Q: What chemical problem does this site pose?

A: The target, a Nitrososphaera output domain-containing protein, presents a largely helical surface where leucines and isoleucines lie among charged residues, mostly acidic. A minibinder has to cover the greasy parts while accommodating the charges. All structures and binding effects described here are computed, not measured.

Q: The target sequence is: MVDAETLAEAILDSLKEIFGPPVFHSLMELIAEDYLGEMDARTAIIERPDLFERAFVGLLGEAGKKILADICEGLCAEFLLDENAADLKTGDLAECMAIIIPKS

The 63-residue starting binder is: MSEQERRDERAIEALVEKLRRRQGIDDEEALEDLAFVLRQYFSLPAGDAREYRRELLRARRAR

The predicted pose of the binder on its target:
């Protein structure tokens, strides 16, 4: 079973791999300071992925949008490898997570 | 260099300077690696995340 905490960890791990640990931690802190109020990045991904994406794109611009799209496509490939993948609505981070997380 | 590439470079430089100033990163190799990664992503064709995701899923279903 995949839940929001598992996806958030996967997303953060992918970002850390892309940027390297010191830069990754600094980027997450900047996002939280400038865009997330008192919420940290992990909590934002879990509870408000729409807000996290707006913040990430706010800091990184078009590159940020493309990075998150790449991560989402990797998550979908890992968790949705079947013929139904073509019927899934594609979209932003929140939508991608909602598609992957099964309803109970 | 196109006008879009100039804007992308300015955005990269602004982010790198923000990391230096506000986060105190002084590892210039790490900052250059960040700039390289961002240039790779800026060079992707213009479009939204749905278009890139659709193309990737289509490619993965191909055998």
């Amino acid at each position: 079973m995949v839940d929001a905490e598992t996806l958030a960890e996967a997303i953060l791990d992918s970002l850390k791999e892309i940027f390297g640990p010191p830069v990754f931690h600094s980027l997450m802190e900047l996002i939280a300071e400038d865009y997330l109020g008192e919420m940290d990045a992990r909590t934002a991904i879990i509870e408000r992925p729409d807000l996290f994406e707006r913040a990430f794109v706010g800091l990184l611009g078009e590159a940020g949008k493309k990075i998150l799209a790449d991560i989402c496509e990797g998550l979908c490939a890992e968790f949705l490898l079947d013929e139904n993948a073509a019927d899934l609505k594609t979209g932003d981070l929140a939508e991608c997570m909602a598609i992957i997380i099964p309803k109970s | 260099m196109s006008e879009q590439e100039r804007r992308d470079e300015r955005a990269i430089e602004a982010l790198v300077e923000k990391l230096r100033r506000r986060q105190g990163i002084d590892d210039e190799e790490a900052l250059e690696d960040l700039a390289f990664v961002l240039r790779q992503y800026f060079s992707l064709p213009a479009g939204d995340a749905r278009e890139y995701r659709r193309e990737l899923l289509r490619a993965r279903r191909a055998r």

With that design as the baseline, what does the swap L15->F in the binder's first helix do?

A: It ranks worse. L15 nestles against the target's L27, L59 and L60, whereas the mutant cannot be placed with confidence. A rigid aromatic ring may fit poorly among those leucines.

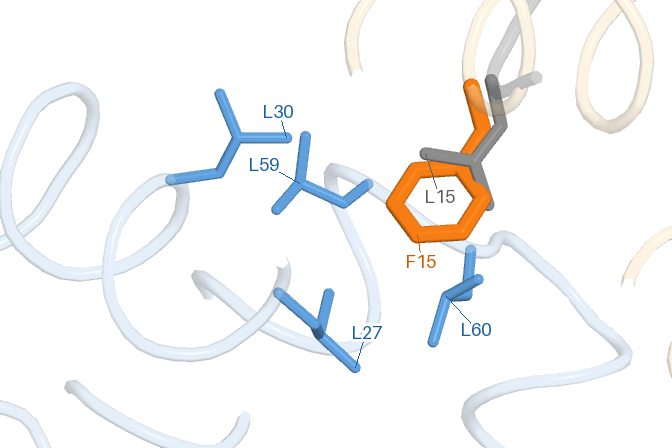
Binder swap L15->F near target L27, L59 and L60, with the old side chain gray, the new one orange and target residues blue. Each close-up shows one of several predicted models, with close polar atoms joined by dashes; the description keeps to bonds found in a majority of the models.

Q: What about Q23->D in the same helix?

A: Predicted affinity decreases. Q23 rests against the target's S26 and L30. Aspartate hydrogen-bonds to S26 but no longer reaches L30. It also brings negative charge near the target's E29 and E33, which probably adds to the cost.

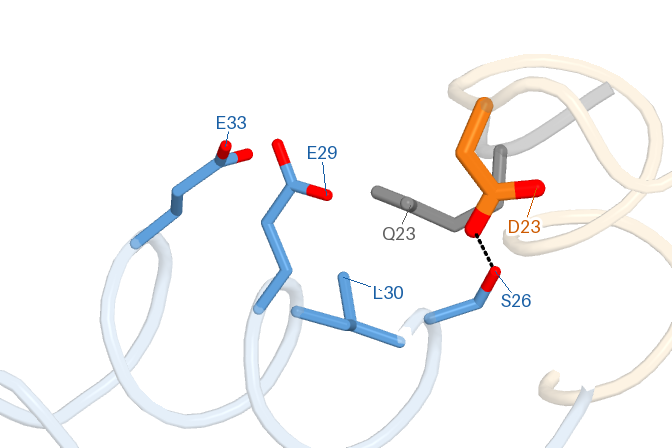
Binder swap Q23->D near target S26, E29, L30 and E33.

Q: How does L15->R fare?

A: It scores far below the baseline. Leucine's contacts with target L27, L59 and L60 give way to an uncertain binding arrangement. The likely problem is burying a charge among hydrocarbon side chains.

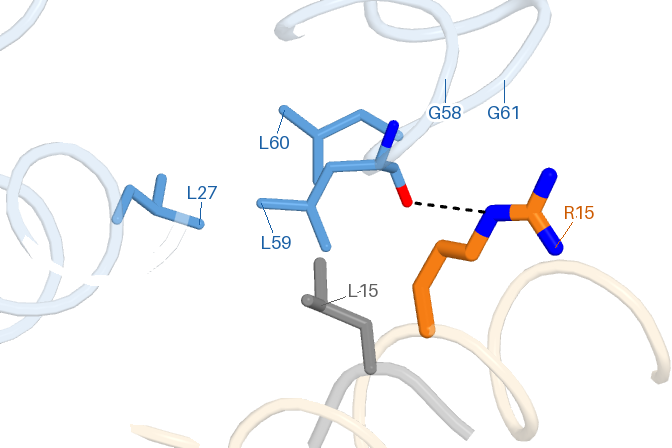
Binder swap L15->R near target L27, L59 and L60.

Q: And L19->Y, one helical turn along?

A: The modelled interface deteriorates sharply. L19 lies against the target's S26, L27 and L30, and with tyrosine no reliable complex emerges. Its larger ring and polar hydroxyl may be hard to accommodate there.

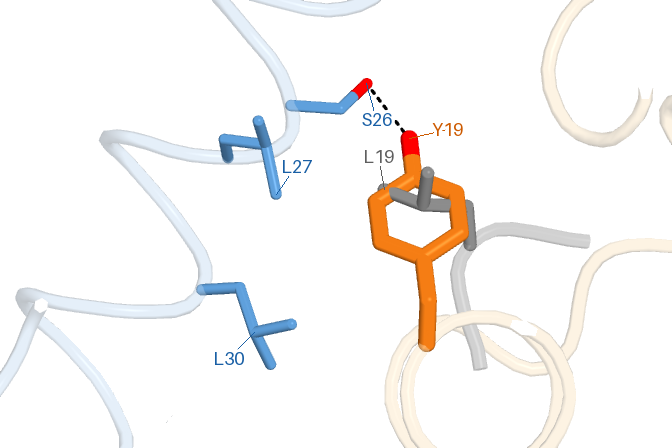
Binder swap L19->Y near target S26, L27 and L30.

Q: What happens with L15->K, Y52->R and R60->W together?

A: The mutant ranks far worse, and its placement is uncertain. Y52 and R60, in the binder's third helix, have no persistent target contacts in this baseline. Lysine in the leucine patch is the natural suspect, given the arginine result, but these swaps are not separated.

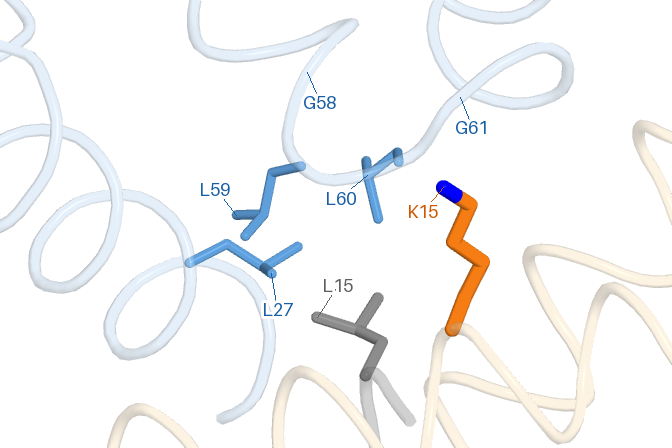
Binder swap L15->K near target L27, L59 and L60.

Q: How about R22->E, L38->I and L56->E?

A: This combination scores below the baseline, with no dependable binding geometry. The binder's R22 leans on target L30 and forms salt bridges with E33 and D34, so glutamate could turn attraction into repulsion. However, L38 in the second helix touches target L60, and changing it or the noncontacting L56 might also matter.

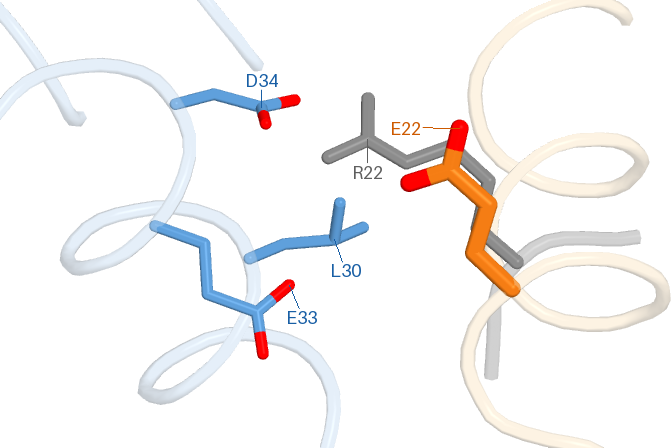
Binder swap R22->E near target L30, E33 and D34.

Q: What does L56->V do alone?

A: It ranks better and becomes the baseline. Neither leucine nor valine at this third-helix position makes lasting contact with the target, so direct contacts do not explain the gain.

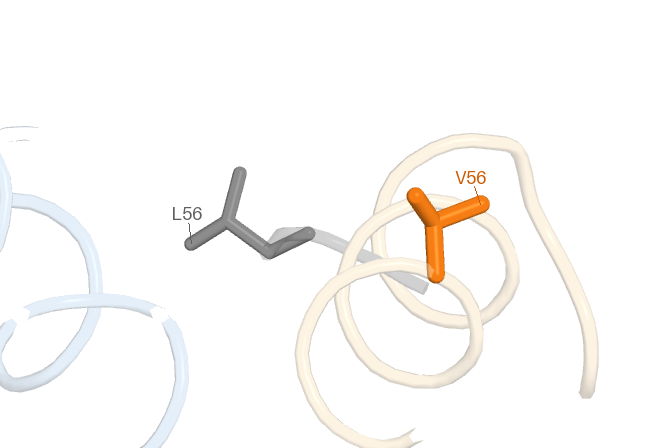
Binder swap L56->V, with the old binder overlaid on the new pose and no target residue close enough to draw.

Q: What comes of L15->I with V37->F?

A: Predicted affinity decreases steeply, and the binder has no trustworthy placement. In this baseline, L15 contacts target L27 and L59, while V37 in the second helix just grazes target I18. Isoleucine branches closer to the backbone than leucine, and phenylalanine is much bulkier than valine. Either could disturb the fit.

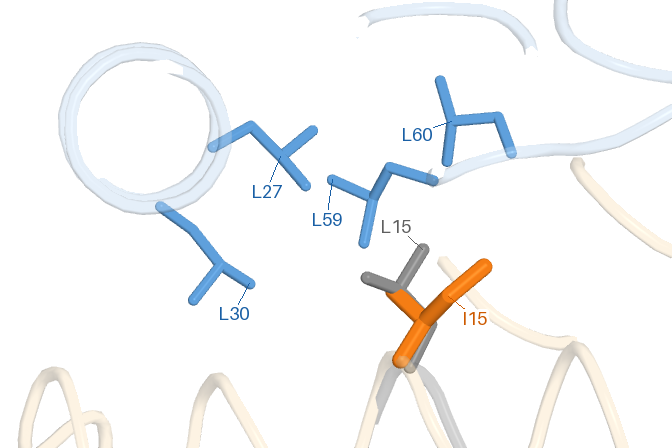
Binder swap L15->I near target L27, L59 and L60.

Q: How does Y41->W in the second helix compare?

A: It ranks far worse. Y41 sits against the target's A63, K66 and I67, with a backbone hydrogen bond to K66 and a hydrogen bond to D70. The mutant's position is unresolved. Tryptophan remains aromatic, but it is wider and lacks the hydroxyl, which could spoil both packing and hydrogen bonding.

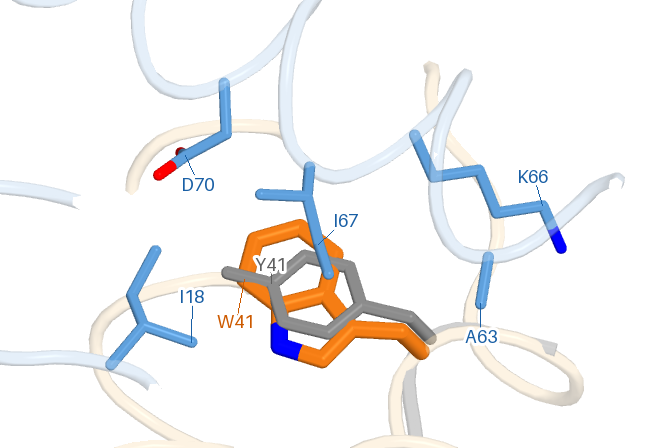
Binder swap Y41->W near target A63, K66, I67 and D70.

Q: And Y41->I?

A: This scores far below the baseline too, again without a convincing complex. Isoleucine has neither tyrosine's flat ring nor a group that could hydrogen-bond to target D70. With both a larger and a smaller replacement faring poorly, the site appears to favor tyrosine's particular shape and hydroxyl.

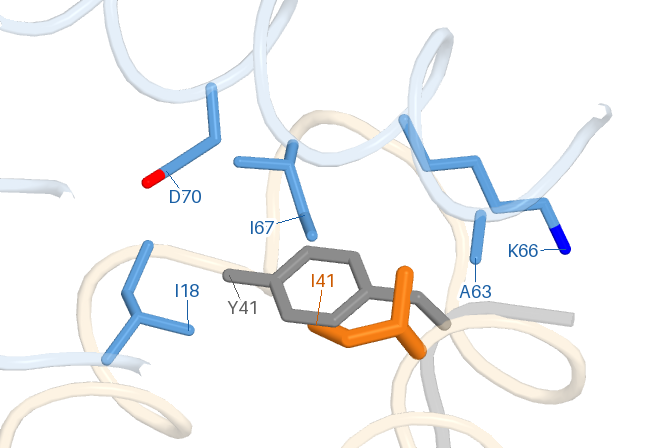
Binder swap Y41->I near target A63, K66, I67 and D70.

Q: What do Q23->K, L34->F and S43->A do together?

A: The modelled interface improves, and all three enter the baseline. Q23 touches only target S26 in the preceding design. K23 also lies along E29 and L30, and forms salt bridges with E29 and E33. In the second helix, F34 retains leucine's contacts with target F19 and V23 and adds L27. Position 43 has no regular contact before or after. Charge pairing and broader hydrophobic coverage are both plausible contributors, though neither is isolated.

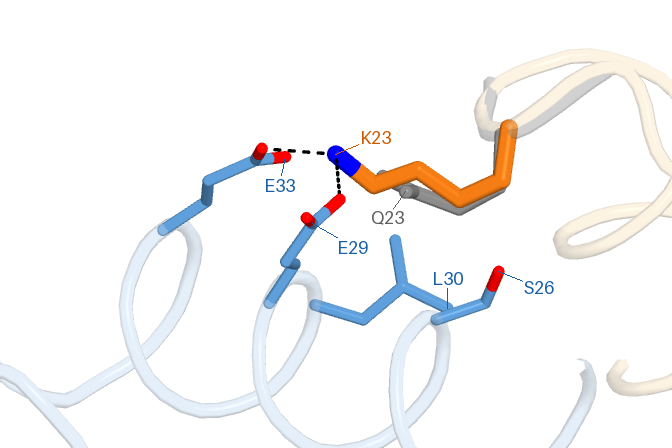
Binder swap Q23->K near target S26, E29, L30 and E33.

Q: What about Y52->I with R53->Q?

A: Predicted affinity decreases. The third helix is engaged in this baseline, with Y52 against target K66 and D70. R53 hydrogen-bonds to S14, forms salt bridges with E17 and D70, and has further contacts with I18 and D70. After the swaps, I52 only brushes D70 and Q53 retains just I18. The binder's L15, L19 and L38 also lose packing, suggesting that the disturbance spreads beyond the swapped pair.

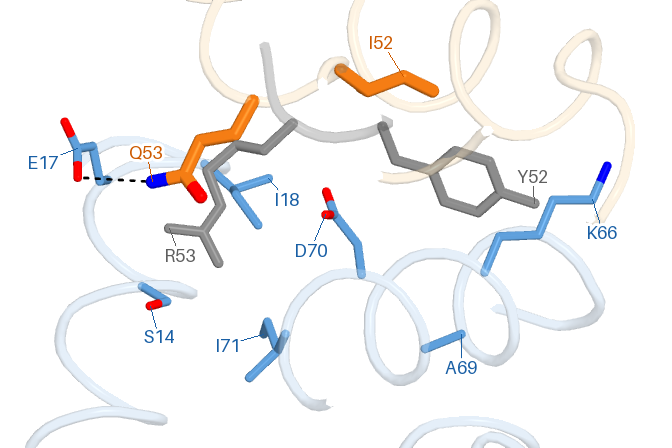
Binder swaps Y52->I and R53->Q near target S14, E17, I18, K66 and D70.

Q: How does the pair A11->I and R60->L fare?

A: It scores above the baseline, and both swaps are kept. In the first helix, I11 lightly touches target L59 and L60, where alanine makes no sustained contact. The binder's new L60 gives up arginine's hydrogen bond to the backbone of target I18. Binder L19 also loses target L27, and binder L38 loses target L60. Extra coverage of the leucine patch may help, but these mixed changes leave the gain largely unexplained.

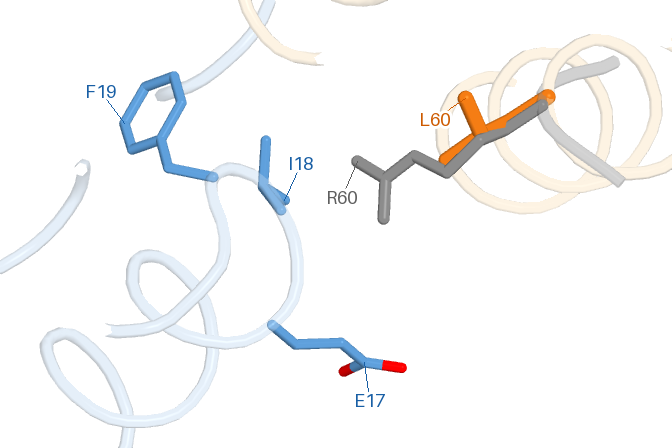
Binder swap R60->L near target E17, I18 and F19.

Q: What does A49->L do, in the loop before the third helix?

A: The mutant ranks worse. Both alanine and leucine touch target A69, so the extra bulk finds no new partner. Meanwhile, binder R50 loses target E73, and Y52 loses K66 and D70. Leucine may be nudging its neighbors off the surface.

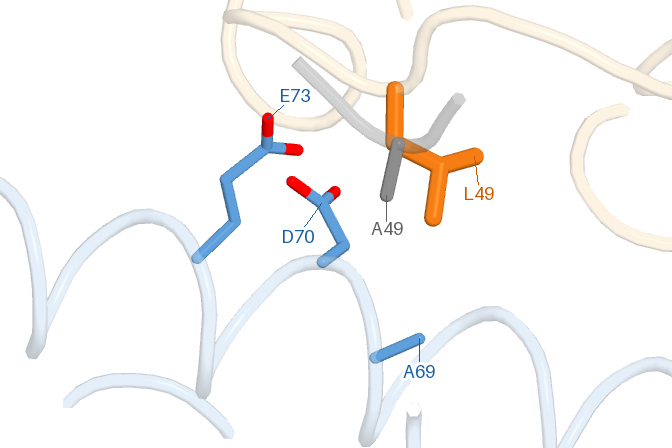
Binder swap A49->L near target A69, D70 and E73.

Q: And R22->L, F42->I and R50->Q together?

A: The modelled interface deteriorates. L22 loses arginine's packing on target L30 and its salt bridges with E33 and D34. Q50 only skims E73, against which R50 rests. At the end of the second helix, I42 preserves phenylalanine's contacts with E62 and A63 and the backbone hydrogen bond to K66. Elsewhere, binder L38 and A49 gain contacts while Y41, Y52 and R53 lose some. Removing positive charge beside acidic residues is a plausible cost, though this mutant cannot apportion it.

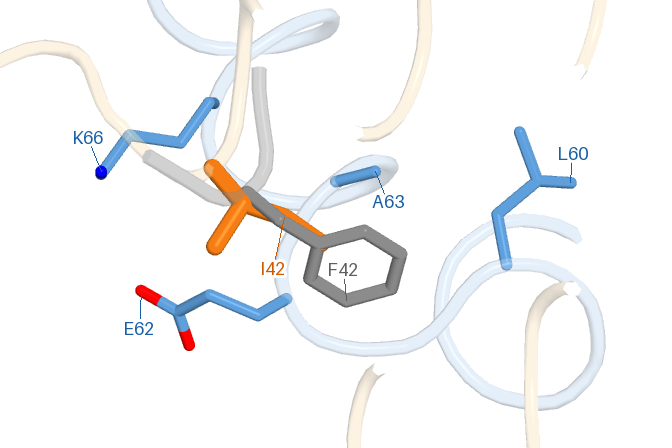
Binder swap F42->I near target E62, A63 and K66.

Q: What does F42->I do by itself?

A: Predicted affinity increases, and the swap joins the baseline. The contacts with target E62, A63 and K66 persist, and binder L38 now reaches A63, perhaps because the smaller side chain allows a closer fit. This points to R22->L, R50->Q or both as the liability in the preceding mutant.

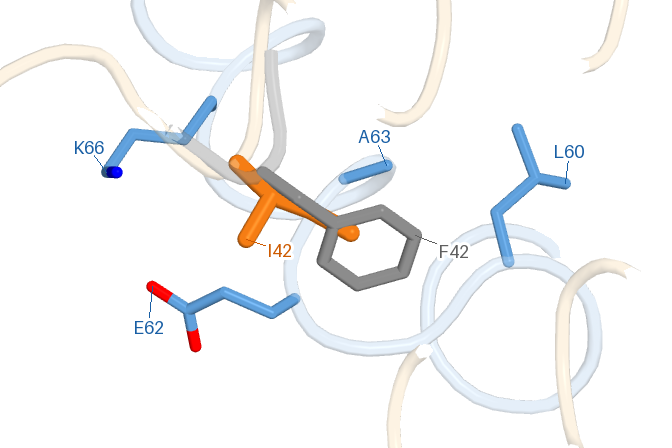
Binder swap F42->I near target L60, E62, A63 and K66.

Q: How about G47->A in the loop?

A: It ranks far worse. Glycine's faint contact with target T90 disappears. Binder R53 trades packing on D70 for E17, and A49 gains E73. These small shifts hardly explain so large a drop. The loop may need a backbone conformation that glycine adopts more easily than alanine.

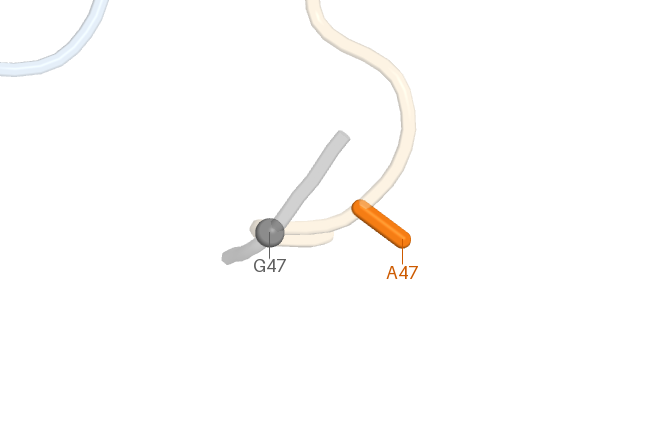
Binder swap G47->A, with no target residue close enough to draw.

Q: Which design is best overall?

A: The one carrying A11->I, Q23->K, L34->F, F42->I, S43->A, L56->V and R60->L. It ranks far better than the start, and its interface is predicted with confidence.

Its sequence is: MSEQERRDERIIEALVEKLRRRKGIDDEEALEDFAFVLRQYIALPAGDAREYRREVLRALRAR

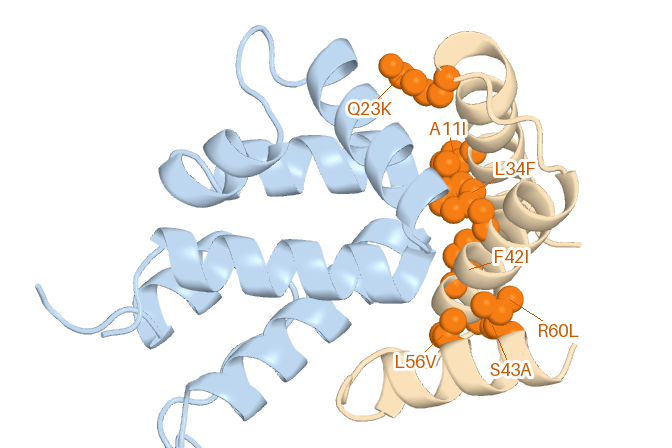
The final complex, with the target pale blue, the binder pale orange and side chains that differ from the start as orange spheres.

Q: What does this target want from a binder?

A: The predictions favor a closely fitted hydrophobic center. Binder L15 covers target L27, L59 and L60, and L19 covers S26 and L30, with I11 and F34 extending the coverage. Tyrosine suits binder position 41, between target I18, K66, I67 and D70, and isoleucine is preferred to phenylalanine at 42.

Around that center, they favor positive side chains facing the target's acids. Binder K18, R22 and K23 meet the E29, E33 and D34 cluster, while R53 pairs with E17 and D70, with Y52 alongside. Support for these comes from contacts and combined swaps, so their individual contributions remain uncertain.

The predictions argue against charge or an aromatic ring at binder position 15, tyrosine at 19, aspartate at 23, and replacing Y41. They also favor keeping the loop's G47 and A49 small.